The target was a CBS domain protein from Bacteriovoracales.

Target sequence: MNALLDLLEHTIEEMGFSAPKYVLVDDSLEKAIKLMQEHKIGSALVIDDKVHLKGILTERDVLMKVAAREISLQDKVSQFMTKNPMTVKTNESVFIALAIMSREGFRHLPIVNFDGKPVGIISMKDVMGYFANHLHERI

Starting nanobody, numbered sequentially along the chain: QVQLVESGGGLVQPRGSLRLSCAASGFPIEEYSVSWYRQAPGKEREMVSTISPDGDYTNYSDSVKGRFTISRDNAKNTVYLHMNSLKPEDTAVYYCNAGGFGGIPWGQGTQVTVSS

Predicted structure:
Amino acid sequence: MNALLDLLEHTIEEMGFSAPKYVLVDDSLEKAIKLMQEHKIGSALVIDDKVHLKGILTERDVLMKVAAREISLQDKVSQFMTKNPMTVKTNESVFIALAIMSREGFRHLPIVNFDGKPVGIISMKDVMGYFANHLHERI
Amino acid sequence: QVQLVESGGGLVQPRGSLRLSCAASGFPIEEYSVSWYRQAPGKEREMVSTISPDGDYTNYSDSVKGRFTISRDNAKNTVYLHMNSLKPEDTAVYYCNAGGFGGIPWGQGTQVTVSS
């Protein structure tokens, strides 16, 4: 029990994070989906030409908004993305990331630096994997 | 096999310099943040420095800030810790770890010894 509480107080940089994969707001939905397939990732960030975060396209977005729908894969990704997602910074706790994802119903959370540039992404799966590995090592 | 291998440690005089290497095999290190840790005898392992996947974000513990520089060469699948102005307090085994990638065991580390 104390081990889990200690892990929740770790920062996002202590847990570690993966490189963000992104497309531009005017890129096609197809380009975003292929990026996710190529890198075997559950989400793609959507940015403007000044590297401002505009949205995130997730597997859930694809399932709920694209699959079995009459749409064109050539339509802009911005039409299907989750707009203006919440973010965290690298020095914030794992607890804060979990709280945001739980409260808002998000499974993915972009990480930004102090300049607002996306530097990574975490998912609920990443956090749970971190806990599982860390608790296994302590046993 | 997925692993990280630390190297570059040794015996050095105070105010000397060393460059540690963290070489990844079995996975592309460019996809992950990387952190250096150190563990002195009788102490817990502590984070020393972190670098983001693209290298644009770095952070350092207060004890090494201004003396150590983390960098990465993704083409060589390697992360470095450049240690300058070394002090006896920096004596420890140094380890690296890739964040966001579950299941990498801690390596054996590389010993840095700064003579007193």
């Amino acid at each position: 029990m104390n081990a889990l509480l200690d892990l929740l107080e770790h920062t996002i940089e202590e847990m570690g994070f993966s490189a963000p994969k992104y497309v531009l707001v005017d890129d096609s939905l197809e380009k975003a989906i292929k990026l996710m397939q190529e890198h075997k990732i559950g989400s793609a960030l959507v940015i403007d030409d000044k590297v401002h975060l505009k949205g995130i396209l997730t597997e859930r977005d694809v399932l709920m908004k694209v699959a079995a729908r009459e749409i064109s894969l050539q339509d802009k990704v911005s039409q299907f993305m989750t707009k203006n997602p919440m973010t965290v910074k690298t020095n914030e706790s794992v607890f804060i990331a979990l709280a945001i994802m739980s409260r808002e119903g998000f499974r993915h959370l972009p990480i930004v630096n102090f300049d607002g540039k996306p530097v990574g992404i975490i998912s609920m799966k990443d956090v749970m994997g971190y806990f599982a590995n860390h608790l296994h090592e302590r046993i | 096999q997925v692993q990280l291998v630390e190297s570059g440690g040794g015996l050095v005089q105070p105010r000397g310099s060393l460059r540690l290497s963290c070489a990844a095999s079995g996975f592309p290190i460019e996809e992950y943040s990387v952190s250096w840790y150190r563990q002195a005898p009788g102490k817990e392992r502590e984070m020393v420095s972190t670098i983001s996947p693209d290298g644009d974000y770095t952070n350092y513990s207060d004890s090494v800030k201004g003396r150590f520089t983390i960098s990465r060469d993704n083409a060589k699948n390697t992360v470095y810790l450049h240690m300058n102005s070394l002090k006896p307090e920096d004596t420890a085994v140094y380890y690296c770890n890739a964040g966001g990638f579950g299941g990498i065991p801690w390596g054996q580390g590389t010993q840095v010894t700064v003579s007193s």

All structures and binding outcomes here were computed, with each verdict resting on a predicted interface and none on a measurement.

## Step 1: Tyr57→Phe

The binder's Tyr57, in CDR2, hydrogen-bonded to target Glu13 and Thr90 and rested against Thr90. Replacing it with Phe was predicted to impair binding severely, and the starting design remained the parent. The variant could not be placed reliably on the target. Phe keeps the ring but lacks the hydroxyl, which suggested that the hydrogen bonds mattered.

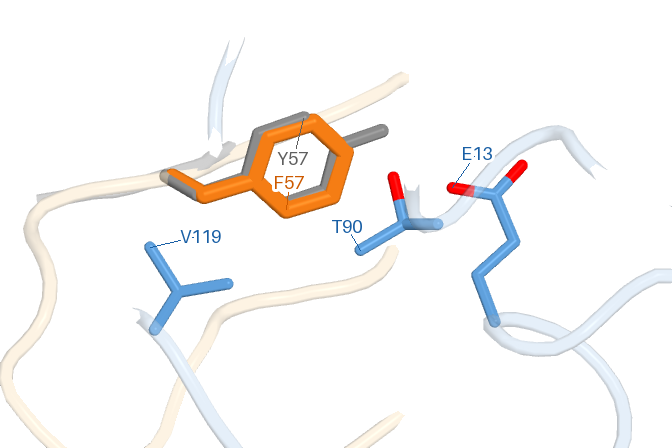
Tyr57→Phe near target Glu13, Thr90 and Val119, with the old side chain gray, the new one orange and target residues blue. In every panel, a dashed line is a polar contact in that particular model; the text counts only contacts that most of the models share.

## Step 2: Gly100→Thr

Gly100, in the binder's CDR3, only grazed the target stretch from Met15 to Ser18. With Thr there, binding was predicted to improve, and this variant became the parent. Thr100 made just a faint contact with target Met15, so the contacts did not explain the gain. A branched residue may have steadied a flexible, glycine-rich loop.

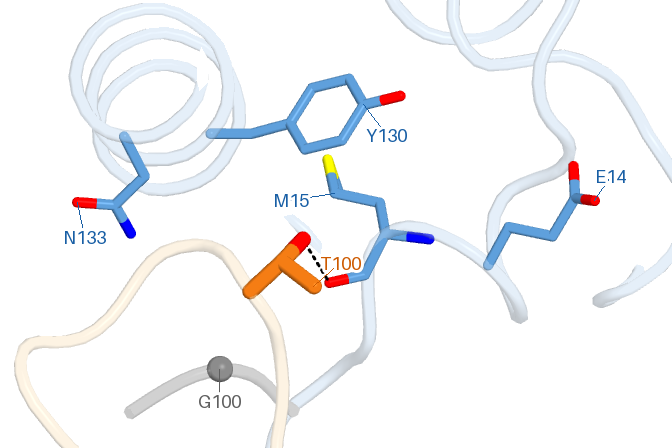
Gly100→Thr near target Glu14, Met15, Tyr130 and Asn133, with the old binder laid onto the new pose.

## Step 3: Tyr32→Ile

In CDR1, the binder's Tyr32 brushed target Phe17. The Ile replacement was predicted to impair binding and was dropped. Ile32 lay loosely along target Phe17, Ser18 and Ala19 without gripping any of them. Perhaps the aromatic ring had supported the binder's own loop, whose neighbouring Glu31 and Ser33 bonded to the target backbone.

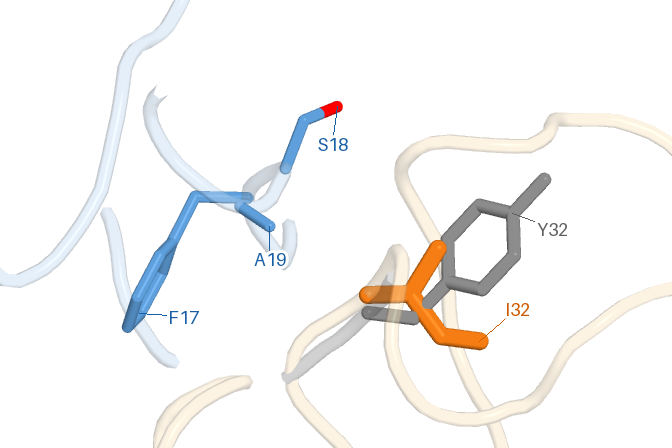
Tyr32→Ile beside target Phe17, Ser18 and Ala19.

## Step 4: Thr50→Tyr

The binder's Thr50, in CDR2, sat against target Glu13. A large predicted impairment of binding followed its replacement with Tyr, so the parent stood. No dependable arrangement of the complex emerged. The much larger ring probably disturbed the fit around Glu13, which binder Met47, Tyr57 and Asn59 also contacted.

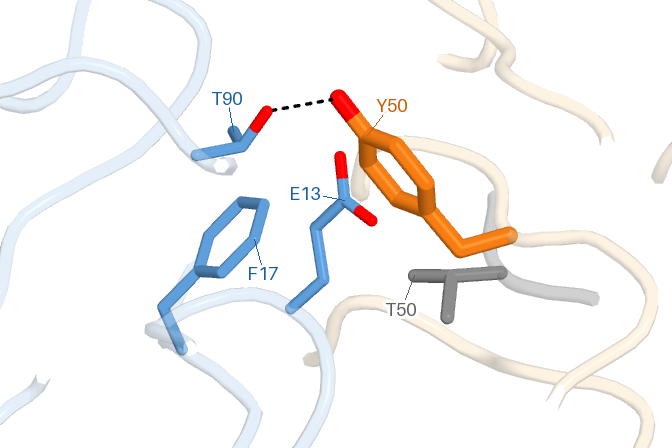
Thr50→Tyr with target Glu13, Phe17 and Thr90.

## Step 5: Asn59→Gln

Asn59, also in the binder's CDR2, lay against target Glu13 and hydrogen-bonded to it. Gln was predicted to impair binding greatly and was not kept. The position of the variant on the target was uncertain. Gln offers the same amide one methylene farther out, so the site seemed to depend on exact reach as well as chemistry.

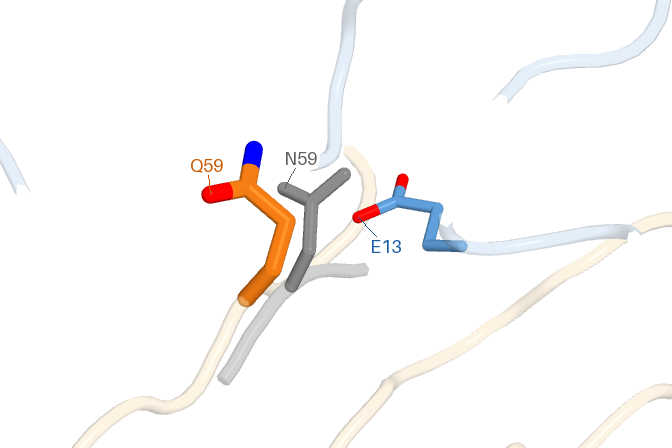
Asn59→Gln next to target Glu13.

## Step 6: Tyr57→Lys

In the parent, binder Tyr57 hydrogen-bonded to target Glu13 and Thr90 and leaned on Thr90 and Val119. Putting Lys in its place was predicted to impair binding sharply, and Tyr was retained. The model gave no trustworthy docking. Lys could in principle pair with a glutamate, but its flexible chain was probably a poor substitute for a rigid ring that held a hydroxyl in position.

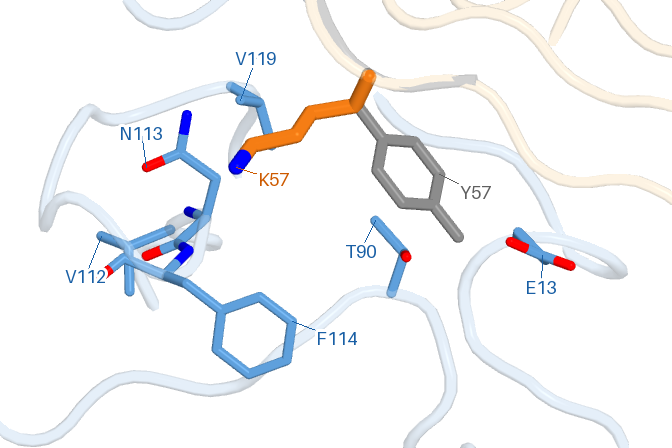
Tyr57→Lys laid onto the earlier design's pose, among target Glu13, Thr90, Val112, Asn113, Phe114 and Val119.

## Step 7: Asn59→Val

Here Val replaced the binder's Asn59, whose contacts were a hydrogen bond and close packing with target Glu13. Binding was predicted to be strongly impaired, and the parent was unchanged. The variant found no well-defined placement. Val cannot hydrogen-bond through its side chain; together with the Gln result, this pointed to a need for a polar group at the length of Asn.

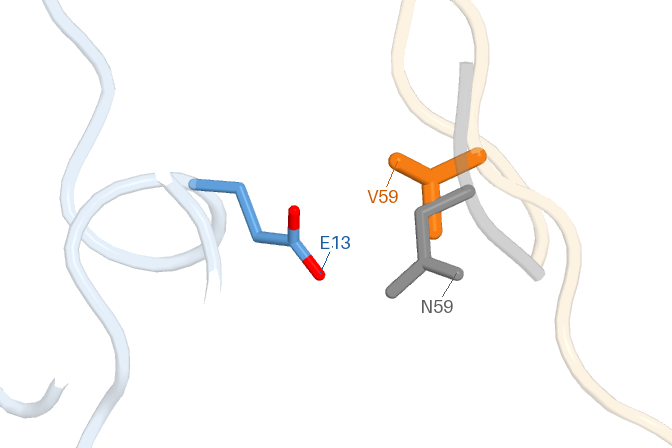
Asn59→Val next to target Glu13.

## Step 8: Thr50→Gly

This replacement removed the side chain of binder Thr50, which had pressed against target Glu13. It was predicted to impair binding by a wide margin and was discarded. Gly50 held no consistent contact with the target. Since both Tyr and Gly had fared poorly, the position appeared to suit a small side chain that filled the space without crowding it.

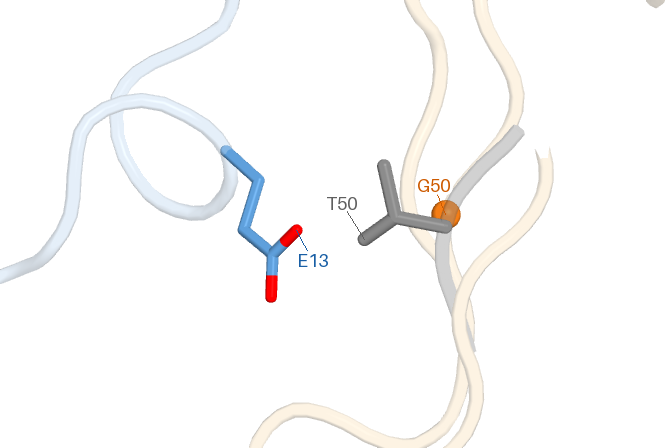
Thr50→Gly beside target Glu13.

## Step 9: Ser35→Gly

Ser35, at the end of the binder's CDR1, had only marginal contact with target Glu13. For Gly, the prediction was heavily impaired binding, so Ser stayed. The complex could not be modelled with confidence. So faint a contact hardly accounted for the loss, though Gly may have loosened the strand beneath the binding surface.

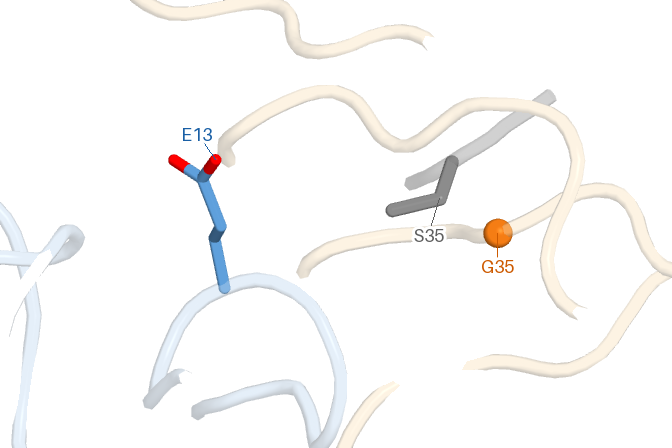
Ser35→Gly near target Glu13.

## Step 10: Gly102→Ser

The binder's Gly102, in CDR3, made a backbone hydrogen bond to target Asn133. Ser at this position was predicted to improve binding greatly, and the variant, now carrying Thr100 and Ser102, became the parent.

Ser102 itself only skimmed Asn133, and the gains appeared at its neighbours. Binder Thr100 settled against target His134, and binder Phe101 formed a backbone-to-backbone hydrogen bond with target Met15. Meanwhile, binder Tyr37 lost its hydrogen bond to the backbone of target Glu14. Ser allows fewer backbone conformations than Gly, and it probably favored a loop shape that fitted the target more closely.

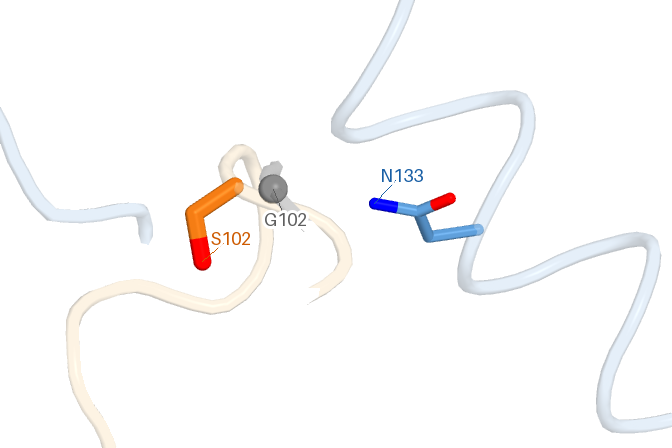
Gly102→Ser beside target Asn133.

## Step 11: Thr50→Tyr

In the new parent, binder Thr50 both touched target Glu13 and hydrogen-bonded to it. Tyr, tried in this background, was again predicted to impair binding severely and was set aside. The ring contacted target Glu13, Phe17 and Thr90, and Tyr50 hydrogen-bonded to Thr90. However, neither position 50 nor binder Tyr57 now hydrogen-bonded to Glu13. The broader contact apparently could not make up for disrupting that polar network.

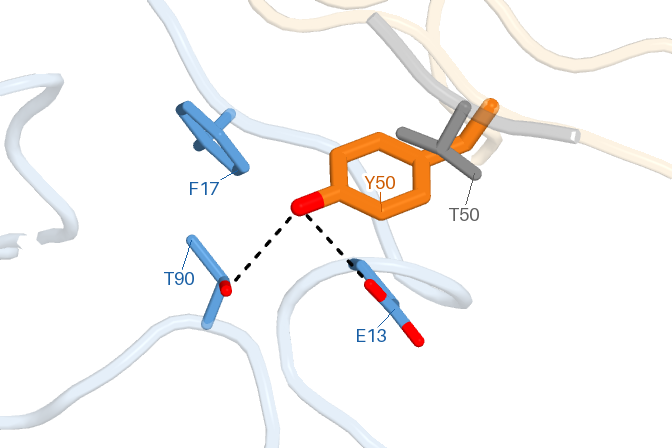
Thr50→Tyr in the Ser102 parent, with target Glu13, Phe17 and Thr90.

## Step 12: Pro53→His

Pro53, in the binder's CDR2, rested on target Phe17 and Ala19. His left predicted binding essentially unchanged, and the parent kept Pro. His53 lay against target Ala19 and Pro20 and no longer against Phe17. The exchange of one contact for another seemed to be roughly even.

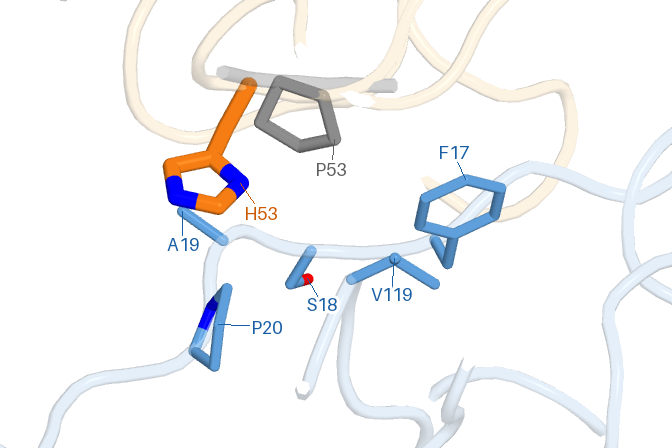
Pro53→His with target Phe17, Ser18, Ala19, Pro20 and Val119.

## Step 13: Ser33→Thr

The binder's Ser33, in CDR1, lay against target Phe17 and made two hydrogen bonds to its backbone, one of them from its own backbone. The change to Thr was predicted to impair binding drastically and was not carried forward. No reliable binding geometry was obtained. Thr preserves the hydroxyl, so its extra methyl group probably obstructed the close approach of the two backbones.

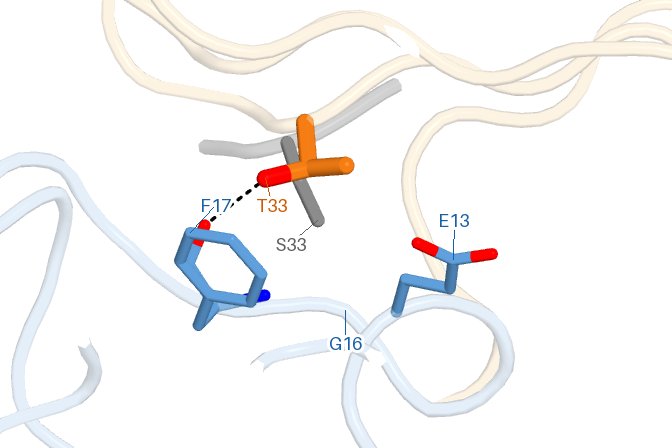
Ser33→Thr near target Glu13, Gly16 and Phe17.

## Step 14: Tyr32→Met

Binder Tyr32, still in light contact with target Phe17, was replaced with Met. Predicted binding was impaired, leaving the parent in place. Met32 touched Phe17 just as lightly, so the target contacts offered no explanation. As with Ile, a nonaromatic side chain may have given CDR1 less internal support.

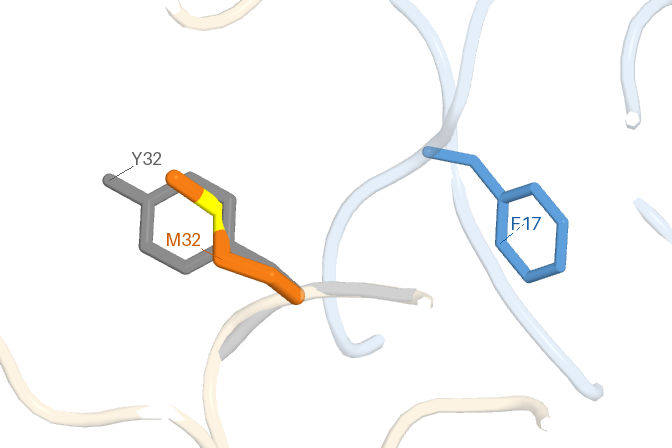
Tyr32→Met beside target Phe17.

## Step 15: Gly103→Asp

Gly103, in the binder's CDR3, sat at the fringe of target Asn133. Asp was predicted neither to improve nor to impair binding appreciably, and it was not adopted. Asp103 had no persistent target contact. Binder Thr100 gained a hydrogen bond to the backbone of target Glu14, and binder Ser102 gained a backbone hydrogen bond to Asn133, with no net benefit. The new charge was probably tolerated because it stayed clear of the target.

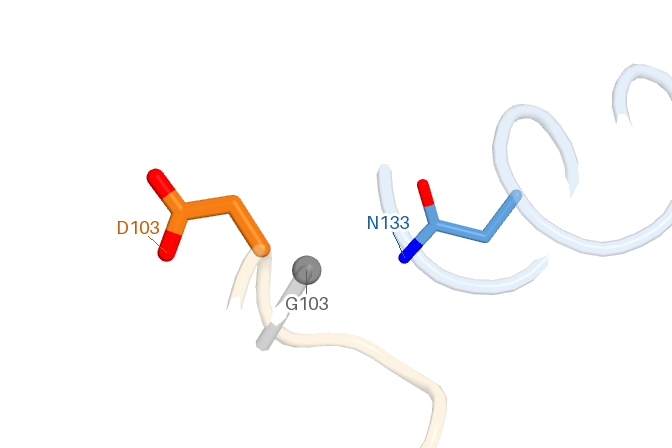
Gly103→Asp near target Asn133.

## Step 16: Tyr57→Thr

Binder Tyr57 hydrogen-bonded to target Glu13 and Thr90 and made close contact with both and with Val119. Shortening it to Thr was predicted to impair binding, and the parent was retained. Thr57 kept only a glancing contact with Val119. Elsewhere, binder Tyr37 regained its hydrogen bond to the target Glu14 backbone and binder Trp106 formed one to target Glu137, but these did not compensate. With the Phe and Lys results, this suggested that the site needed a hydroxyl held out at the length of a tyrosine ring.

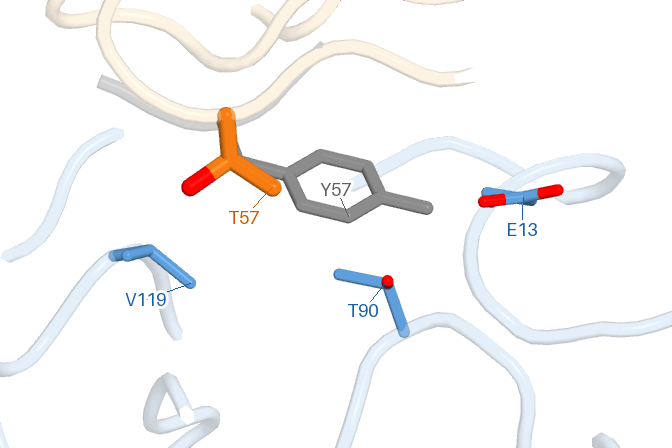
Tyr57→Thr with target Glu13, Thr90 and Val119.

## The resulting design

The best design was the parent from step 10, carrying Gly100→Thr and Gly102→Ser. It was predicted to bind far better than the starting nanobody, with a confidently modelled interface.

Final sequence: QVQLVESGGGLVQPRGSLRLSCAASGFPIEEYSVSWYRQAPGKEREMVSTISPDGDYTNYSDSVKGRFTISRDNAKNTVYLHMNSLKPEDTAVYYCNAGTFSGIPWGQGTQVTVSS

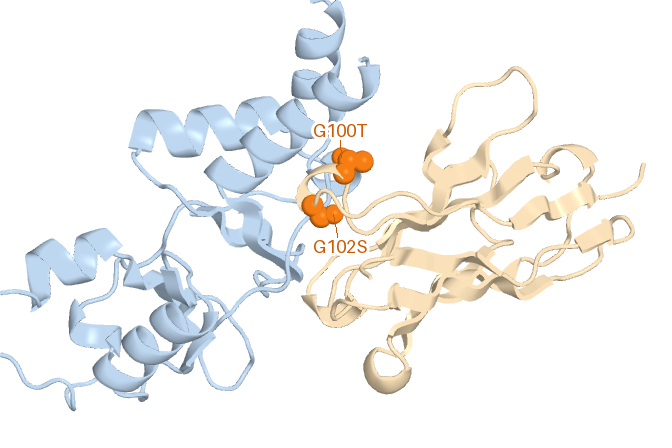
The whole final complex, with the target pale blue, the binder pale orange and the side chains that differ from the start as orange spheres.

## What the predictions favored

Around target Glu13, the predictions favored precisely sized hydrogen-bonding side chains on the binder: a small Thr50, a short amide at Asn59, and Tyr57, which also reached target Thr90 and Val119. Binder Met47 added packing against Glu13 and Glu14.

Along target Phe17 to Lys21, they favored close backbone pairing through binder Ser33 and Glu31, with Glu31 also forming a salt bridge to Lys21. Binder Ser52 and Pro53 covered Phe17, and position 53 tolerated His.

In CDR3, they favored Thr100 and Ser102 over glycine, probably for loop shape. In the final model, binder Thr100 hydrogen-bonded to target Met15 and Asn133 and rested on His134. Binder Phe101 paired with the Met15 backbone and lay against target Met15, Gly16, Phe17, Asp126 and Tyr130. Asp was neutral in effect at binder position 103.

The predictions disfavored changing the length or polarity of the binder residues around Glu13, adding a branch at Ser33, and replacing Tyr32 with Ile or Met or Ser35 with Gly, even though those two residues scarcely met the target.